A phenylalanine on one helix of the target sat at the heart of this site, touched by three hydrophobic binder side chains and flanked by lysines. The target was a DUF5672 domain-containing protein from Pedobacter, possibly a single domain of it, and the binder was a 72-residue miniprotein with three helices.

Target sequence: MKKSVTVVIPIYKPSLSEMEIISLNQCFKVLGEYNIVAVKPLSLDLKNYKYPFNTVYSFDDVYFTNIAGYNRLMLASIFYEKFLANDFILIYQPDAFVFKDELQQWCEAGYDYIGAPWLREADYPDLFKKLKNQFKAYFHIKYDVKQKRTGIPSDLQFENKVGNGGFSLRNTKKFFDLCQSKQKLIADYTAQNFHRFNEDAFWSIAVNRKSEQLKIPNYKKAALFSIESHGEYALELTKGVLPFGCHAWDKNLEFWQPIFKSQGIEIK

Starting binder sequence: MTEEERRVRRRYKRRRANGGRDIFWDPEHDKAFDELFDLIYKIFRSGRPFPTFDELLELIRLALKLYNLLRE

In silico complex, binder last:
């Protein structure tokens, strides 16, 4: 059955950088047949934006002042409420990029949340070390293990976990309902200003800790959806196949520039 | 350590003082975990259907070592 989906572009700047223009141009070129919505602060005028957004939604300026504000918005039912007519939303931040239209394919794949995996630098040396490390990671997630020196969530909770929220597919109804039912856990996350408490960490790890609330693919499958870090290892996992999209490519141009050039896109 | 990391640490320290029970992990925990699981693997690879009595005692010792570290 065909799923309905809206592409959602969060915007907070009066104008775009050159790289953000590349990102949005690509979004409209590849995904232009979908409903594309801008989400912006109340005070921002999009007069300098020359893109045919189907709809523009505004929220209080506080949600767009910093990462903490964005986390609050992405963990708020008022955001997902705007999109309840759709089965899914694709979050497309202005530092994302999409290679080809696989959006309907991923909507039909049966997952509730997909983003770029937080990959290791390289594969495991052997099968036993893989299984041991994966069980240790499972233990760290299940018991929300903290790093002793700092008291923050352990690194191992995030290793090969899925995934980054900047280019991510979200089951609208489930996200809306979880924002309502998990308010106490959300409040705990939004009280922190550290990246391991960002909204994508909540959706990837925290919400599923006690029981599975969101069906999320493993890191190998997710690498076909999006790549963010450790792109060389990511391409090994995909056997050289480019993903549906990527995130934060502007922060890793050494890796992305040759790939974009092969796609006919010049980056200065 | 960043200011945000210090704030997170102070929050968890206060929770422990108030009877909260978080699990903390450092390289000693890693070593204890690895020792236990490496022995499990060694026994599995031996081809024997059961561990020897000495292997069973060592499994118990390593499990208790890890358990005691997790309680600290």
């Amino acid at each position: 059955m065909k799923k309905s989906v809206t592409v959602v572009i969060p915007i907070y700047k009066p104008s775009l950088s050159e790289m953000e223009i590349i990102s949005l141009n690509q979004c409209f070129k590849v995904l232009g047949e979908y409903n594309i919505v801008a989400v912006k602060p109340l005070s921002l005028d999009l007069k300098n934006y020359k893109y045919p957004f189907n709809t523009v939604y505004s929220f209080d300026d506080v949600y767009f002042t910093n990462i903490a504000g964005y986390n609050r918005l992405m963990l708020a039912s008022i955001f997902y409420e705007k999109f309840l007519a759709n089965d899914f939303i694709l979050i497309y931040q202005p530092d994302a990029f999409v290679f080809k239209d696989e959006l309907q394919q991923w909507c039909e794949a049966g997952y509730d949340y997909i983003g770029a995996p937080w990959l290791r630098e390289a594969d495991y040396p052997d099968l036993f070390k893989k299984l041991k490390n994966q069980f240790k990671a499972y233990f760290h997630i299940k018991y929300d293990v903290k790093q002793k020196r700092t008291g923050i969530p352990s690194d191992l909770q995030f290793e090969n976990k899925v995934g980054n929220g900047g280019f991510s597919l979200r089951n609208t109804k489930k996200f809306f309902d979880l924002c309502q039912s998990k308010q106490k856990l959300i409040a705990d996350y939004t009280a922190q200003n550290f990246h391991r408490f960002n909204e994508d960490a909540f959706w990837s790890i925290a919400v599923n800790r006690k029981s599975e609330q969101l069906k999320i693919p493993n890191y190998k499958k997710a690498a076909l959806f999006s790549i963010e870090s450790h792109g060389e290892y990511a391409l090994e996992l995909t056997k050289g196949v480019l993903p549906f999209g990527c995130h934060a490519w502007d922060k890793n141009l050494e890796f992305w520039q040759p790939i974009f050039k092969s796609q006919g896109i010049e980056i200065k | 350590m960043t200011e945000e990391e210090r704030r997170v640490r102070r929050r968890y320290k206060r929770r422990r003082a108030n009877g909260g029970r978080d699990i903390f992990w450092d390289p000693e925990h890693d070593k204890a975990f690895d020792e236990l699981f490496d022995l499990i693997y060694k026994i599995f690879r031996s081809g024997r259907p059961f561990p020897t009595f000495d292997e069973l005692l060592e499994l118990i010792r390593l499990a208790l070592k890890l358990y005691n570290l997790l309680r600290e």

All structures and binding changes came from a model's assessment of each variant's interface, and none was measured.

That phenylalanine, Phe139, met the binder's Ile23 and Trp25, in the loop after helix 1, and Leu70 in helix 3. The same loop made backbone hydrogen bonds with target Lys146 and Lys148. Binder helix 1 lay mainly against target loops, while helix 2 offered aromatic rings and aspartates to the target's phenylalanines and lysines. Throughout, residues numbered above 72 belong to the target.

The first variant changed phenylalanine 24 to glutamine and tryptophan 25 to histidine. Relative to the start, the pair greatly weakened the predicted association. Phe24 had rested on target Lys146 and Lys148, and Trp25 had spanned Lys136, Phe139, His140 and Val145. The variant could not be placed reliably, perhaps because smaller, more polar side chains could not cover that surface.

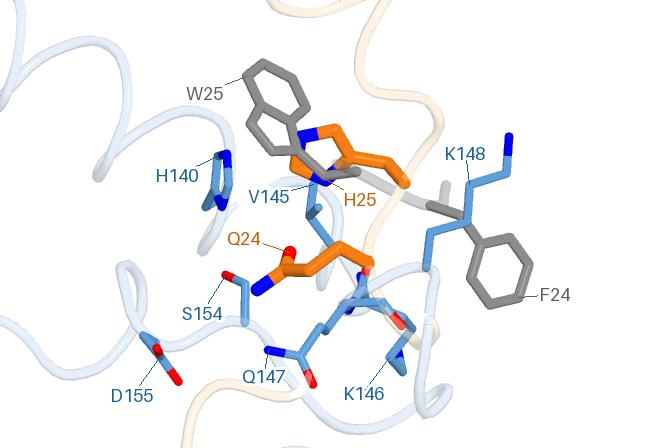
Tryptophan 25 to histidine and phenylalanine 24 to glutamine, overlaid on the earlier pose near target His140, Val145, Lys146 and Lys148, with old side chains gray, new ones orange and target residues blue. Dashes in these pictures mark polar contacts in a single prediction; only those that persist from model to model count as bonds in the text.

Changing glutamate 4 to aspartate, glutamate 5 to threonine, tyrosine 12 to arginine and leucine 70 to phenylalanine was predicted to hinder binding severely. The binder shifted, and positions 4 and 12 lost their hold on target Asn193, Lys146 and Gly151, although Phe70 still reached Phe139. Arginine may have been a poor neighbor for Lys146, but its effect was not isolated.

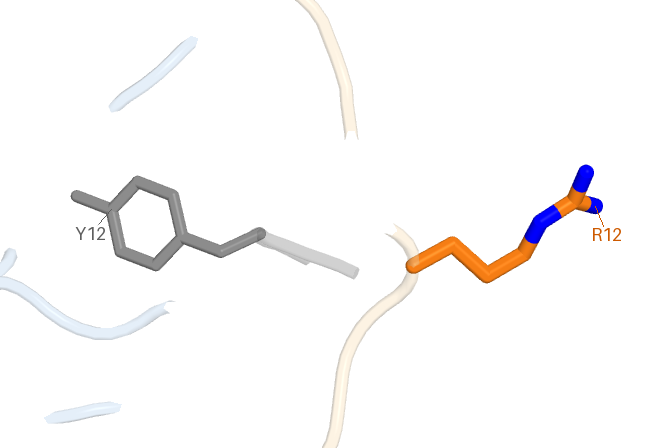
Tyrosine 12 to arginine, with the old binder overlaid on the new pose.

Computationally, the binder with methionine 1 changed to valine bound comparably to the start, which remained the best design so far. Met1 had only grazed target Arg149 and Thr150, so little was lost when valine made no lasting contact.

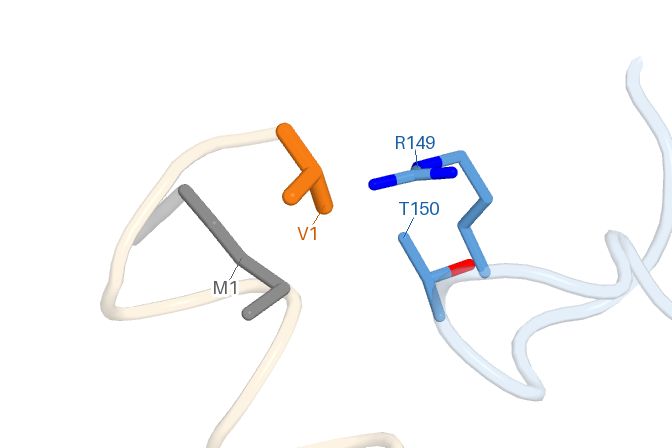
Methionine 1 to valine, beside target Arg149 and Thr150.

Mutating glutamate 4 to glutamine, phenylalanine 24 to tryptophan, phenylalanine 33 to isoleucine and leucine 70 to methionine sharply weakened the modelled association. In helix 2, Ile33 kept target Phe135 and Lys136 but no longer reached Lys132. The binder moved, position 24 left its two lysines, and the loop lost its backbone hydrogen bonds to Lys146. That disrupted pairing plausibly contributed to the decline.

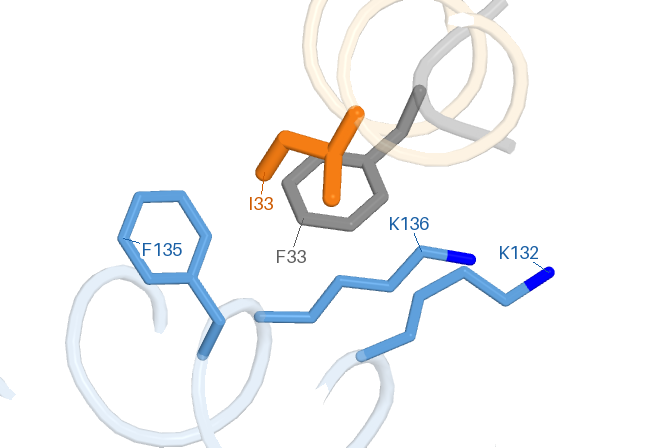
Phenylalanine 33 to isoleucine, beside target Lys132, Phe135 and Lys136.

Together, methionine 1 to valine, valine 8 to leucine, arginine 11 to lysine and leucine 70 to isoleucine helped predicted binding, and all four were carried forward. In helix 1, Val8 had touched target Ile152 and Phe197, and the longer leucine added Gly151 and Phe194. Binder Glu4 also gained Phe194, Ile70 stayed on Phe139, and the salt bridge from position 11 to Asp188 faded to a glancing contact. Fuller hydrophobic packing by Leu8 was a likely explanation, though it was never tested alone.

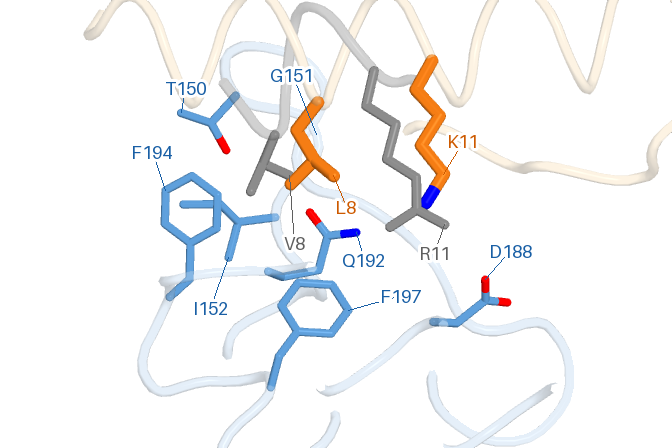
Valine 8 to leucine and arginine 11 to lysine, near target Ile152, Asp188, Phe194 and Phe197.

A variant combining isoleucine 23 to methionine, tryptophan 25 to glutamine, phenylalanine 37 to tryptophan and tyrosine 41 to serine was computed to bind far less favorably than the best design so far. No dependable arrangement emerged. The mutations altered both the loop residues around target Phe139 and the helix 2 rings on Phe135 and Phe128, so either patch could have been responsible.

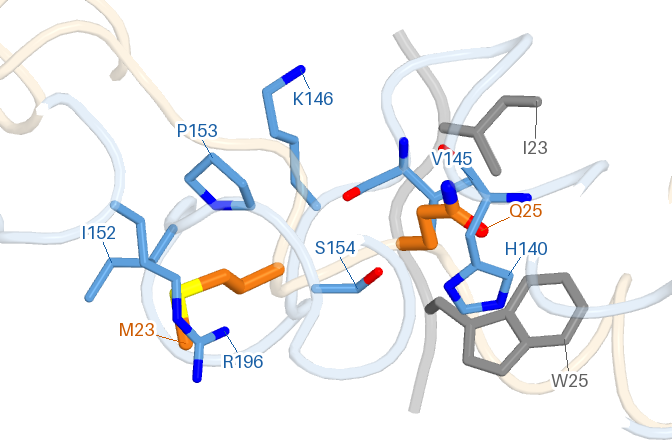
Tryptophan 25 to glutamine and isoleucine 23 to methionine, overlaid on the earlier pose near target His140, Val145 and Lys146.

Relative to the best design so far, leucine 57 to arginine strengthened the predicted association and was kept. Neither side chain at this helix 3 position made steady contact with the target, so the contacts did not explain the gain.

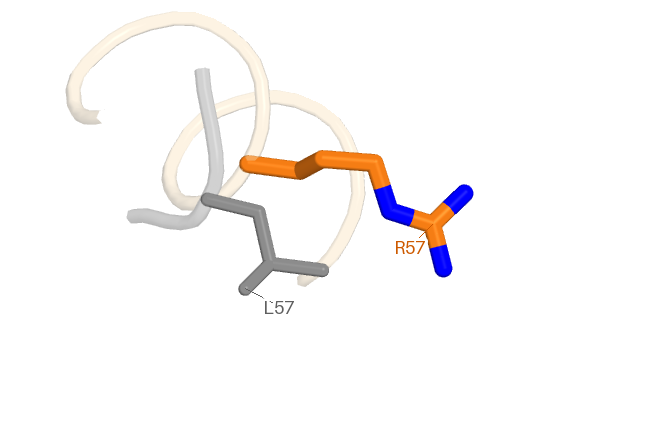
Leucine 57 to arginine in the binder.

For this binder, changing glutamate 4 to leucine, aspartate 30 to leucine, aspartate 34 to asparagine and isoleucine 70 to asparagine greatly hindered modelled binding. Asp30 had formed a salt bridge with target Lys136, and Asp34 with both Lys132 and Lys136. Removing those charges while putting a polar group at the Phe139 contact may explain why the model found no convincing placement.

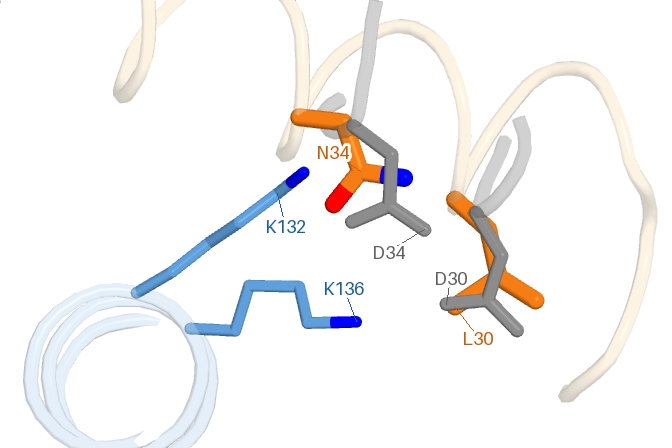
Aspartate 34 to asparagine and aspartate 30 to leucine, with target Lys132 and Lys136.

Computationally, the variant carrying leucine 64 to alanine bound about as well as the best design so far, and it was not adopted. This helix 3 position had no lasting target contact before or after.

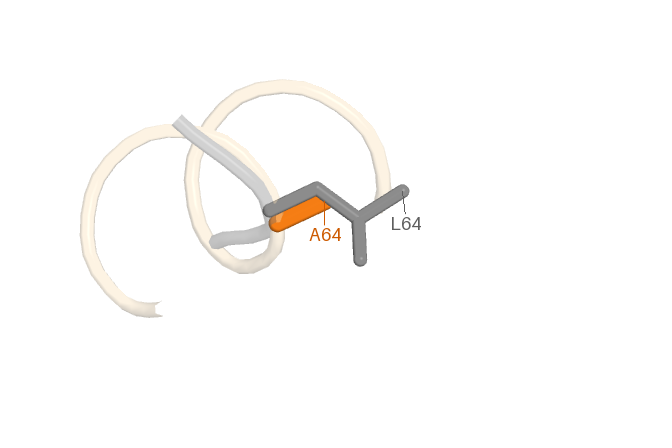
Leucine 64 to alanine in the binder.

Valine 1 to aspartate, glutamate 4 to tyrosine, isoleucine 23 to glycine and phenylalanine 33 to aspartate together left the predicted association much weaker, with the binder's position uncertain. Glycine removed the side chain that had met target Phe139, Tyr143 and Val145, while aspartate replaced a ring lying against Lys132, Phe135 and Lys136. Lost nonpolar packing was a probable cause.

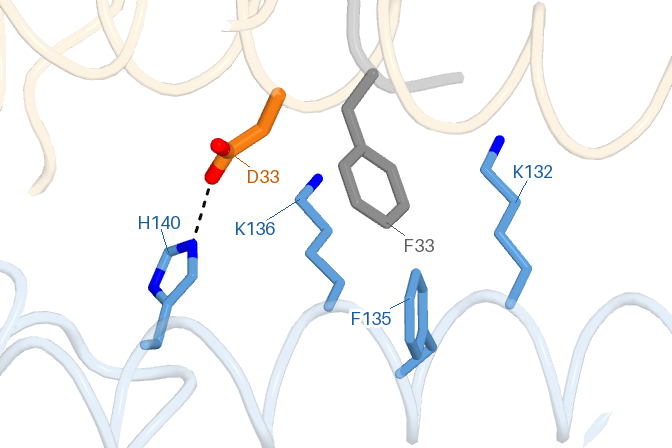
Phenylalanine 33 to aspartate, near target Lys132, Phe135, Lys136 and His140.

Pairing isoleucine 23 to aspartate with aspartate 38 to serine was predicted to hinder binding strongly. Again no reliable complex formed in the model. A carboxylate probably suited the hydrophobic patch around target Phe139 poorly, and serine could not replace the salt bridge from Asp38 to Lys132.

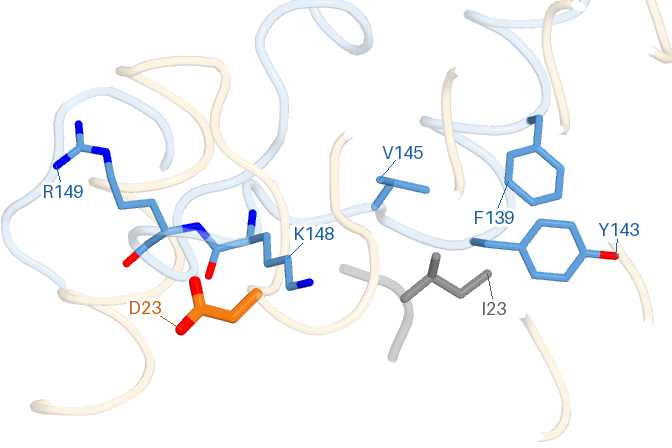
Isoleucine 23 to aspartate, overlaid on the earlier pose near target Phe139, Tyr143 and Val145.

The binder carrying only tyrosine 12 to leucine was computed to bind much less favorably than the best design so far. Tyrosine had lain against target Lys146 and Gly151, whereas leucine held neither. The binder shifted, and Val1 and Glu5 lost contacts with Arg149, Thr150 and Ile152. This single mutation suggested that the long, flat tyrosine helped seat helix 1, and that hydrophobicity alone was not enough.

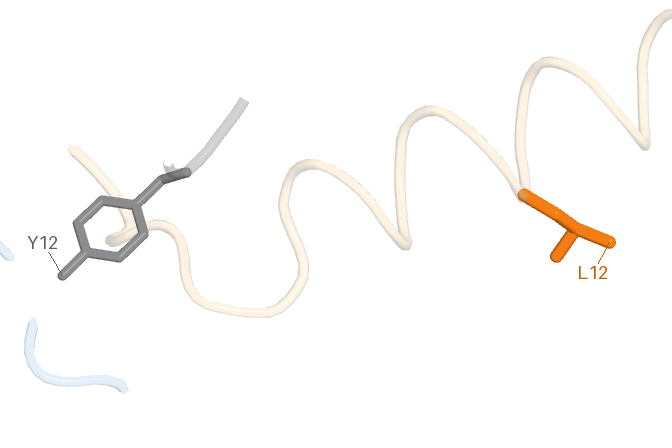
Tyrosine 12 to leucine, with the old binder overlaid on the new pose.

Changing glutamate 4 to aspartate, glutamate 5 to lysine, leucine 8 to arginine and aspartate 22 to valine greatly weakened the modelled association. Glu5 and Leu8 had both touched target Ile152 and Phe194. In the shifted complex, positions 4, 5 and 8 all disengaged, while Val22 lay against Lys146. The new positive charges probably fitted badly on a hydrophobic patch beside a basic loop.

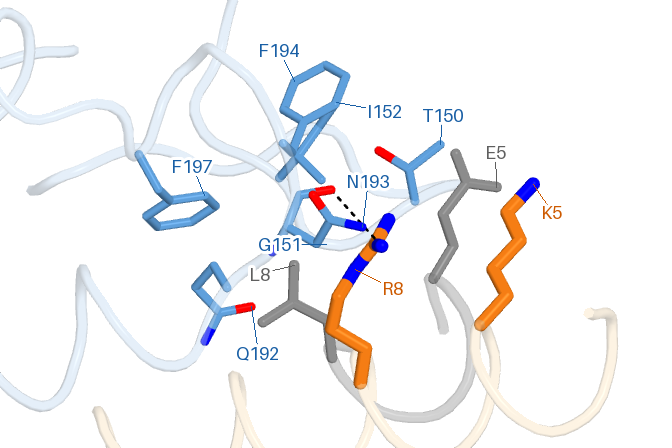
Leucine 8 to arginine and glutamate 5 to lysine, near target Thr150, Ile152, Phe194 and Phe197.

In the binder's loop, glycine 20 to glutamate with aspartate 22 to valine helped predicted binding, and both were carried forward. Position 20 made no steady contact, and position 22 only brushed target Lys146, as before. Binder Arg15 no longer sat close to the like charge of Lys146, although Arg9 lost a hydrogen bond to the Lys148 backbone. Reduced repulsion may have contributed, but the mutated residues' own contacts offered no explanation.

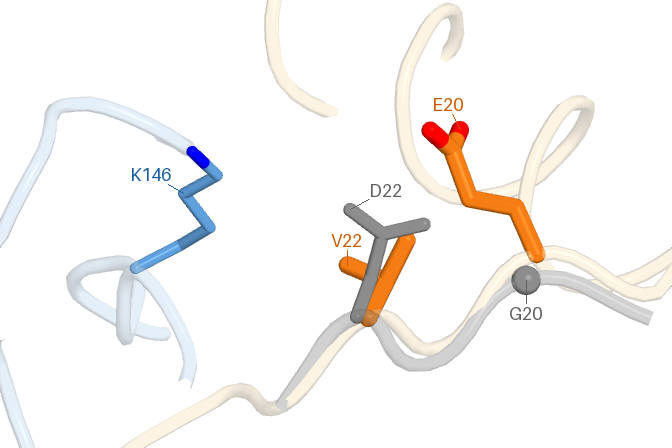
Aspartate 22 to valine and glycine 20 to glutamate, near target Lys146.

Computationally, the variant with tyrosine 41 changed to valine bound comparably to the best design so far, and it was not kept. Valine still reached target Phe128, and contacts appeared elsewhere, including binder Phe37 on Leu131. A ring therefore seemed dispensable at this helix 2 position.

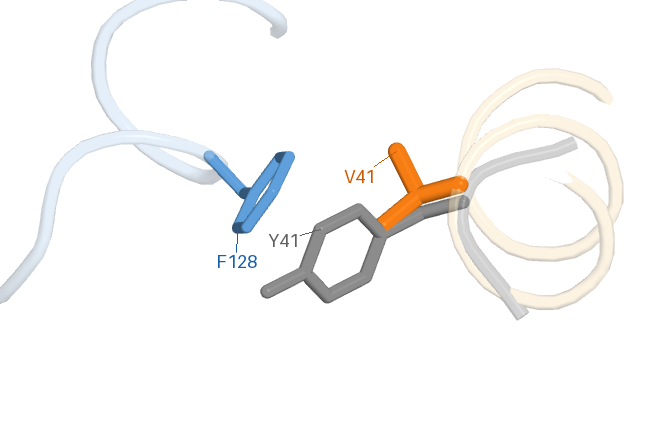
Tyrosine 41 to valine, beside target Phe128.

The best design overall combined methionine 1 to valine, valine 8 to leucine, arginine 11 to lysine, glycine 20 to glutamate, aspartate 22 to valine, leucine 57 to arginine and leucine 70 to isoleucine. It was predicted to bind far better than the start, with a confidently modelled interface in which Lys11 and Arg15 both formed salt bridges to target Asp188.

Final binder sequence: VTEEERRLRRKYKRRRANGERVIFWDPEHDKAFDELFDLIYKIFRSGRPFPTFDELRELIRLALKLYNLIRE

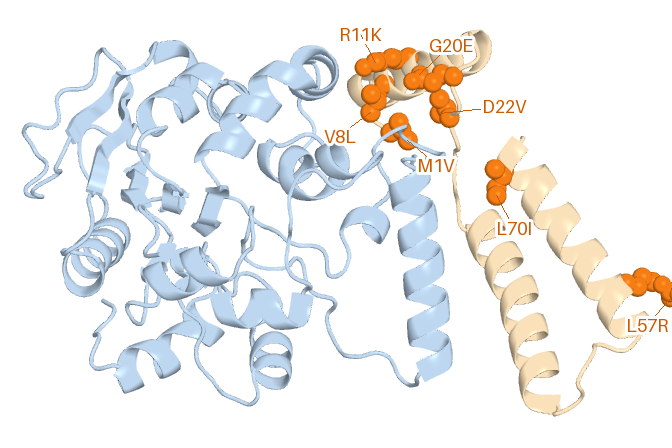
The whole final complex, with the target pale blue, the binder pale orange and side chains that differ from the start as orange spheres.

The predictions favored a binder whose loop paired its backbone with target Lys146 and Lys148, laid Phe24 on those lysines, and set hydrophobic Ile23 and Trp25 against Phe139 and Val145. On helix 1 they favored tyrosine at position 12, supported by a single mutation, and leucine at position 8 against Ile152, Phe194 and Phe197. On helix 2, the preferred designs kept Phe33 and Phe37 on target Phe135, and aspartates 30, 34 and 38 facing Lys132 and Lys136. Positions 1, 41 and 64 tolerated the single mutations tried, and arginine at 57 was favored for no evident structural reason. The changes to avoid, inferred mostly from combined mutations, were shrinking the hydrophobic anchors or making them polar, adding positive charge at positions 5, 8 and 12, and stripping helix 2 of the aspartates that met the target's lysines.